Nanobody mutations at a mixed hydrophobic and polar site on phiCh1-VP20

The site on the virus protein phiCh1-VP20 posed a problem of mixed chemistry. Its helices and loops presented leucine, isoleucine, methionine and phenylalanine among amides and charged groups, so a binder had to cover nonpolar surface without burying polar atoms unpaired. All structures and binding effects described here were computed, and none was tested experimentally.

Target sequence: MTDRDITEYEEQEWPIEEGETQSEIEYEFLNGGSMKYLVQDPETETIMSFIAPQMGEEEKTQSERQFELNRDSIVAPELTMERWRDLRTADQIGLTNEVSEAIGLDRVLGNAVDSRDHLPDELLPE

Starting nanobody sequence: QVQLVESGGGLVQAGGSLRLSCTASGRTFDISVTAWFRQAPGKEREFLATVSWNGRLTYYMDSVKGRFTISRDKGKNTVYLQMDSLKPEDTAVYYCTALSIRDFFQYYWGQGTQVTVSS

The predicted pose of the binder on its target:
Amino acid sequence: MTDRDITEYEEQEWPIEEGETQSEIEYEFLNGGSMKYLVQDPETETIMSFIAPQMGEEEKTQSERQFELNRDSIVAPELTMERWRDLRTADQIGLTNEVSEAIGLDRVLGNAVDSRDHLPDELLPE
Amino acid sequence: QVQLVESGGGLVQAGGSLRLSCTASGRTFDISVTAWFRQAPGKEREFLATVSWNGRLTYYMDSVKGRFTISRDKGKNTVYLQMDSLKPEDTAVYYCTALSIRDFFQYYWGQGTQVTVSS
């Protein structure tokens, strides 16, 4: 039994809606065009299975790993390999960063989301 | 950017145990997951286990589940593979790997450490 009154904690409004596992991103391509993507949070074990090196398959390139993360996270519009290959490298990287942020990948894996969390204080800009 | 150094390999009798270590240096904040692989002579490289950098998520292949344990020491930038109930079939070069999603899915490999399990 705790001595602490828990009323303050219990009175808080729950901020999470049921089934809220999707988000919308809008990505602006280098050519100035843009696309809205509906992104689905993957299950955590799926993230680990996906980002682990292959289990008996040929070794995948960095671009192939990026494609698979995006393909498996984007609900719509579908990201096909053909559409992926049409992207300039900077758009491949940029879209991957936006999708990774939308699914909270850094939080799941333990990477810092703030650059100050990455560096010792003496290395941060003043 | 990330350097990985394995240690702890060697010769052990069947039924014995070994603990492999892998120490990361360089831009270790960029690491997302680490993993262990092995490759026996004449065989394809085999994924064994992975652990997230925060240590909370692990995944094991069925071939090693229950015998091998992957873990991480956050204070030392080190990941371990505890190998128990070793069999001659576990003889291989064991590799430590790390994946950095923030470095555009860059994968890093150590040089490997030999584990030999005698009958």

Residues were numbered sequentially along each chain, not by an antibody scheme. Each candidate carried one nanobody mutation and was compared with the reference, the best design up to that point, initially the starting nanobody.

I101N altered a CDR3 isoleucine that lay against the target's L105. The variant lost to the reference on predicted affinity and was not carried forward. Its position on the target could not be modeled reliably. The amide was probably a poor substitute for an aliphatic side chain fitted against leucine.

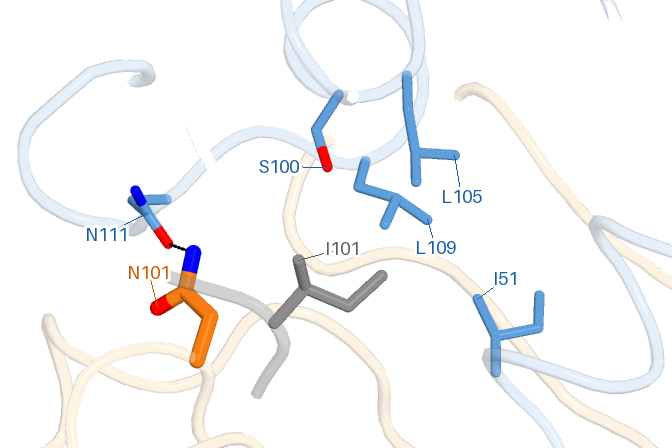
Nanobody mutation I101N near target I51, L105 and L109, with the old side chain in gray, the new one in orange and target residues in blue. The close-ups each come from a single predicted structure, whose polar contacts are dashed; the text follows the consensus of the predictions, so the two can differ.

F105Y added a hydroxyl to a CDR3 ring that contacted the target's R65, Q66, L69 and T96. Following this mutation, the target was predicted to be bound less well than by the reference, which was retained. No dependable binding arrangement emerged, possibly because the ring's surroundings offered the hydroxyl neither room nor a hydrogen-bond partner.

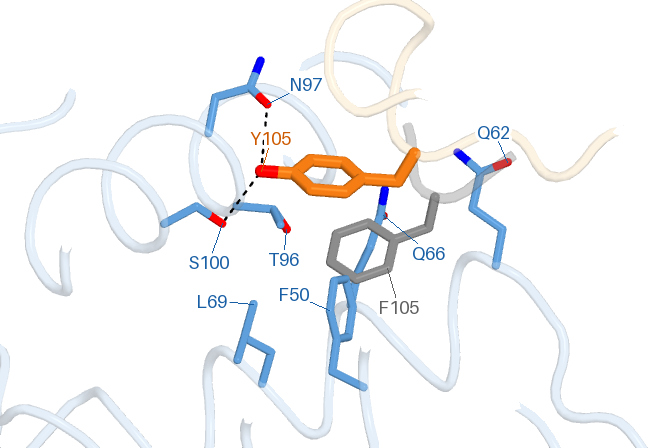
F105Y among target residues including F50, Q66, L69 and T96.

Y59N replaced a CDR2 tyrosine resting against the target's E45. It made for an essentially unchanged binder in the prediction and was not adopted. The asparagine touched the target's M48 instead, suggesting that a smaller neutral residue could stand in for the ring.

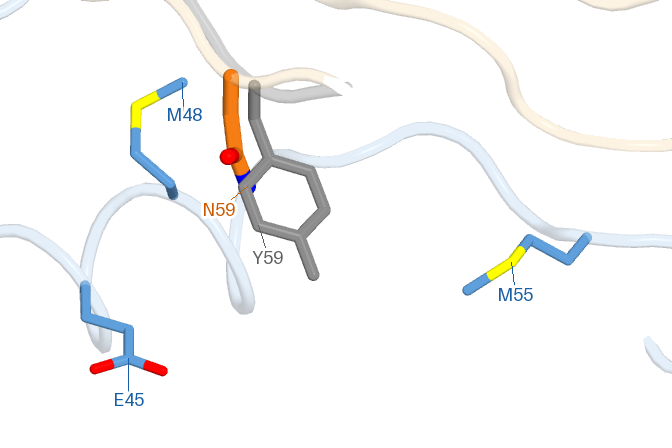
Y59N with target E45, M48 and M55.

F104N changed a CDR3 residue that contacted the target's I93 and formed a backbone hydrogen bond to its Q62. This candidate won on predicted affinity and became the reference. The asparagine still touched I93, but the hydrogen bond disappeared and the nanobody shifted. Its I101 and F105 both reached the target's F50, and its M61 met the target's Q54, while F105 left R65 and L69. Removing a bulky ring may have let the neighboring hydrophobic residues settle more favorably.

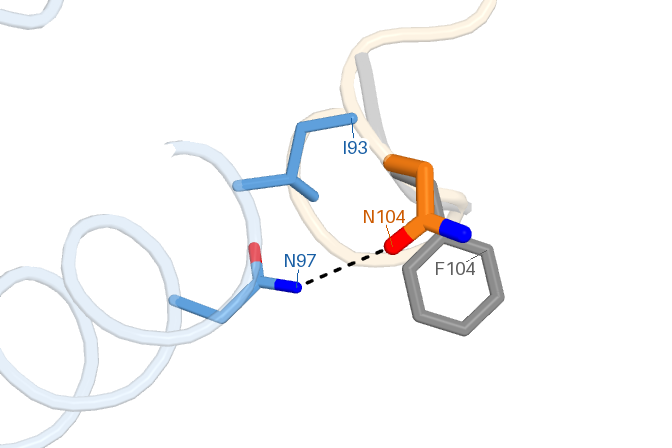
F104N near target I93 and N97, with the previous nanobody superimposed on the new pose.

Y107R placed a positive charge in CDR3, where tyrosine only grazed the target's P53 and Q62. The modeled binding was weaker than that of the F104N reference, and the mutation was dropped. The arginine contacted P53 but lay close to the target's R65. The nanobody moved, and its T50, M61 and F105 parted from the target's A52, Q54 and Q66, respectively. Repulsion between the arginines was a likely cause.

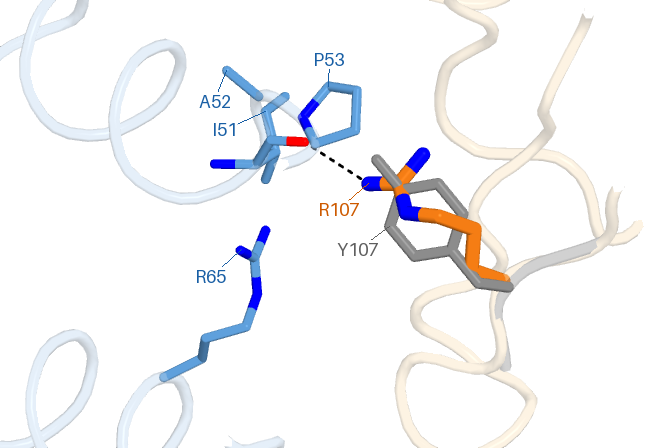
Y107R with target I51, A52, P53 and R65, the previous nanobody overlaid on the new pose.

N54Y altered a CDR2 asparagine that lay against the target's L109 and G110, hydrogen-bonded to the backbone of V108 and made a backbone-to-backbone bond with L109. It made for a much worse binder in the prediction and was rejected. The placement of the variant was uncertain. Tyrosine was probably too large to reproduce the short amide's close approach to the target backbone.

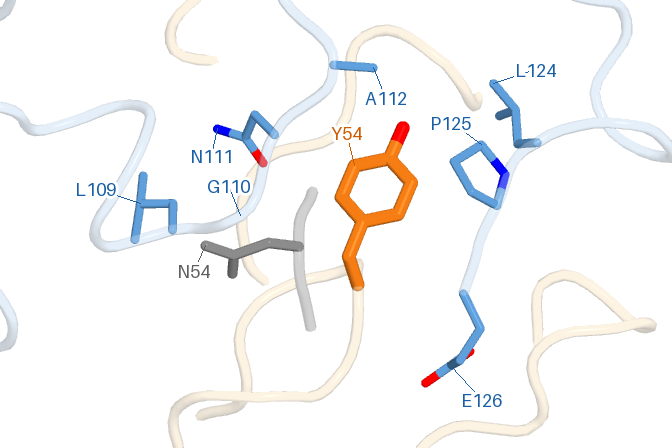
N54Y beside target L109, G110, N111 and A112.

R56N removed a charge from a CDR2 position that had no persistent contact with the target. Against the reference, the variant lost on predicted affinity and was set aside. The asparagine made no lasting contact either, but the pose changed, separating the nanobody's I101 from the target's F50 and its F105 from the target's I93. Local contacts did not explain why this happened.

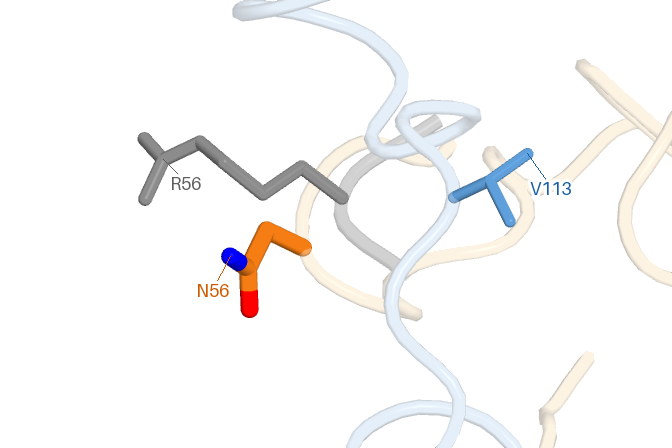
R56N with target V113.

V33L enlarged a CDR1 valine that touched the target's I51 and L109. Following the mutation, the target was expected to be bound far more weakly, so the reference stood. The modeling gave no trustworthy pose. Although leucine matched these neighbors in chemistry, there was probably too little space for it.

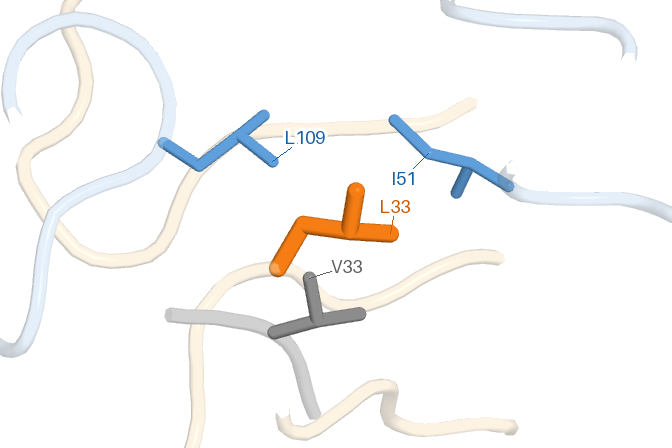
V33L next to target I51 and L109.

Y59E introduced a negative charge at the CDR2 tyrosine, which in the current reference lay against the target's M48 and M55. It made for a worse predicted binder and was discarded. The glutamate retained only the M48 contact. As the nanobody shifted, its Y107 gained the target's R65, but its M61, R102 and F105 lost the target's Q54, D106 and I93, respectively. Since neutral asparagine had been tolerated in the starting design, a charge beside methionine seemed a likelier cause than loss of the ring.

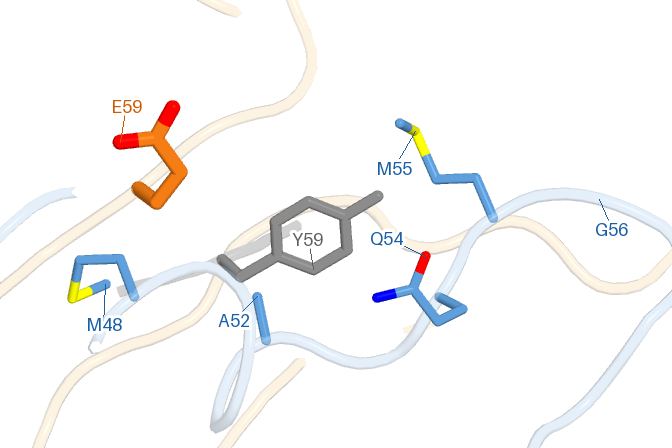
Y59E with target residues including M48, Q54 and M55.

I101F put an aromatic ring in place of the CDR3 isoleucine, by then in contact with the target's F50 and L105. The variant lost heavily on predicted affinity and was not kept. It could not be positioned with confidence. Taken with I101N, this suggested that the position needed the size and shape of isoleucine as well as its nonpolar character.

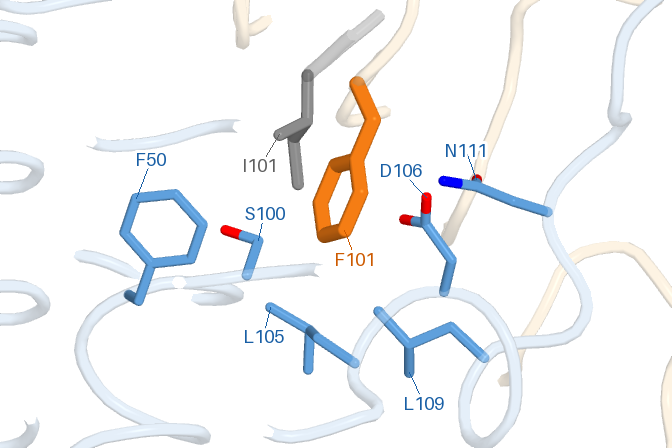
I101F among target residues including F50, L105 and L109.

L57F exchanged a CDR2 leucine that rested on the target's M48. Binding was predicted to be much poorer than for the reference, which remained in place. No well-defined complex was obtained. The broad, rigid ring may have been unable to fit against the helix where leucine had sat.

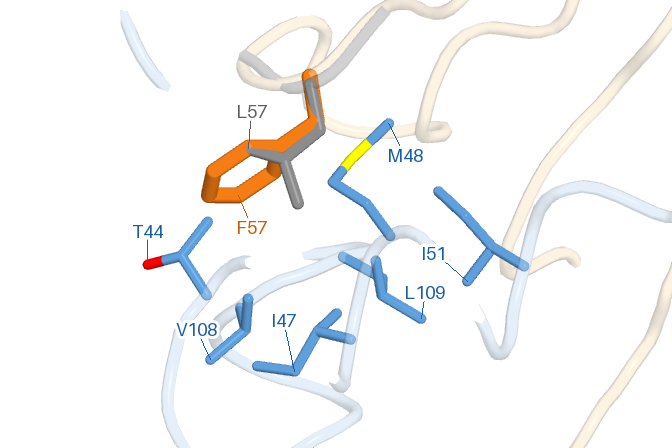
L57F near target T44, I47, M48 and I51, with the variant laid onto the reference pose.

V33A shortened the CDR1 valine that contacted the target's I51 and L109. It made for a better predicted binder, and F104N+V33A became the reference. The alanine kept the I51 contact and gave up L109, while a shift in pose brought the nanobody's L99 against I51 too. Together with V33L, this pointed to a crowded position, where a smaller side chain allowed a better overall fit.

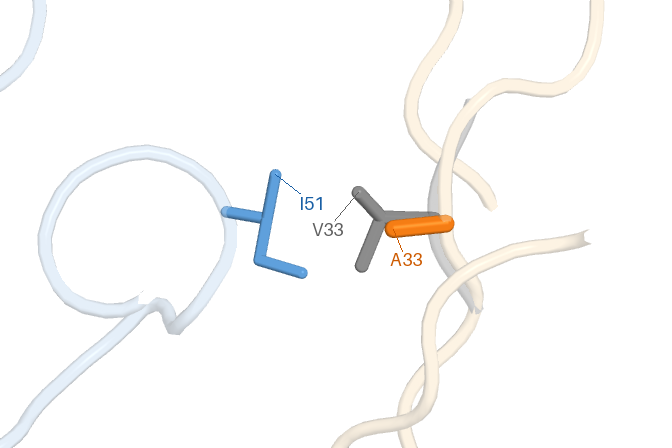
V33A beside target I51, with the previous nanobody superimposed on the new pose.

S32N changed a CDR1 serine that by this stage only brushed the target's L109 and N111. The variant roughly tied with the reference on predicted affinity and was not adopted. The asparagine hydrogen-bonded to the target's D106 and contacted L109, and the nanobody's Y107 gained a hydrogen bond to the backbone of the target's I51. These bonds may only have repaid the cost of stripping water from the polar groups.

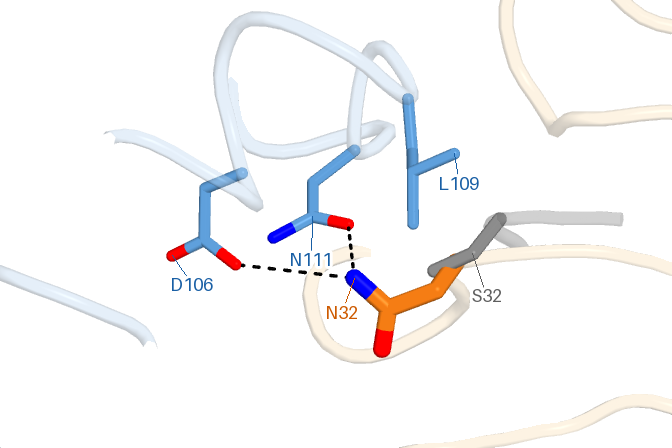
S32N with target D106, L109 and N111.

I31L swapped one isomer for another at a CDR1 position in marginal contact with the target's N111. Following this mutation, the target was predicted to be bound far less well, and the reference was kept. The leucine remained just as marginal, while the nanobody's F47 gained the target's A52 and its M61 lost the target's Q54. These small differences did not account for so large an effect.

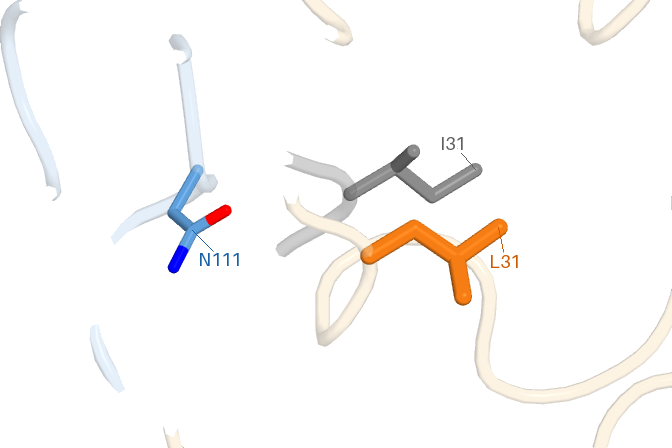
I31L near target N111.

Q106R added a positive charge at a CDR3 position with no regular target contact. It made for a worse binder in the prediction and was not retained. The arginine did not engage the target either, so the contacts offered no explanation.

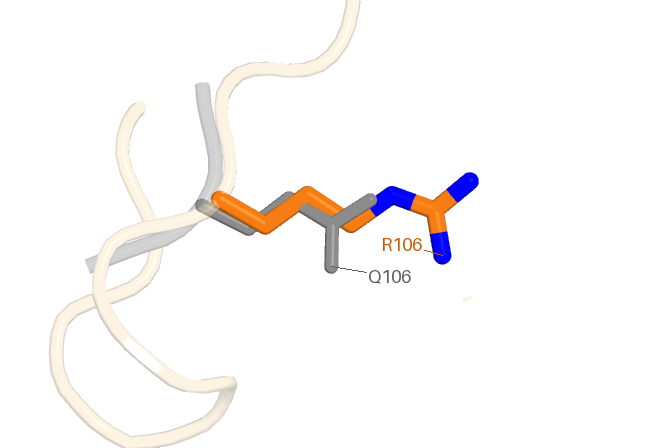
Q106R, with no target residue close enough to be drawn.

The best design overall was F104N+V33A. It was predicted to bind far better than the starting nanobody, and its modeled interface was of moderate confidence.

Final nanobody sequence: QVQLVESGGGLVQAGGSLRLSCTASGRTFDISATAWFRQAPGKEREFLATVSWNGRLTYYMDSVKGRFTISRDKGKNTVYLQMDSLKPEDTAVYYCTALSIRDNFQYYWGQGTQVTVSS

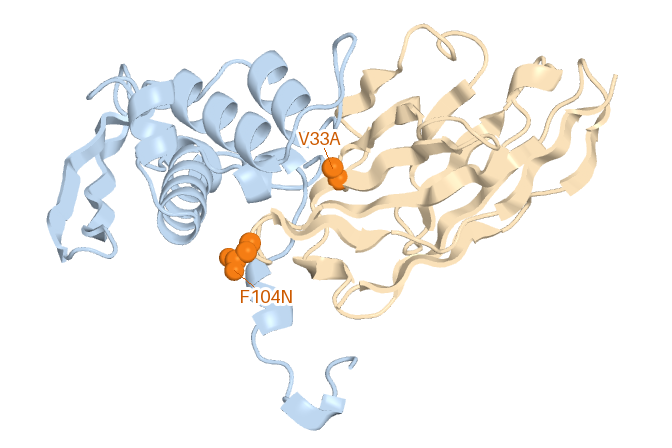
The final complex, with the target in pale blue, the nanobody in pale orange and the side chains that differ from the start as orange spheres.

The predictions favored a closely fitted, largely nonpolar interface with no excess bulk. The nanobody's A33 and L99 covered the target's I51, its L57 met M48, and its I101 met F50 and L105. Its F105 lay among the target's F50, Q62, Q66, I93, T96 and N97, while its N54 hydrogen-bonded to the target backbone at V108 and L109. In the framework, which was not varied, F37 and F47 contacted the target's P53, and R45 formed a salt bridge with the target's E59.

Among the side chains compared, the predictions preferred alanine at nanobody position 33, asparagine at 54 and 104, leucine at 57, isoleucine at 101 and phenylalanine at 105. Asparagine was tolerated at 32 and 59. They argued against added bulk at 33, 54, 57 and 101, added polarity at 101 and 105, a negative charge at 59, and a positive charge at 107 near the target's R65. They also favored leaving the nanobody's I31, R56 and Q106 unchanged, even though these residues made little or no contact with the target.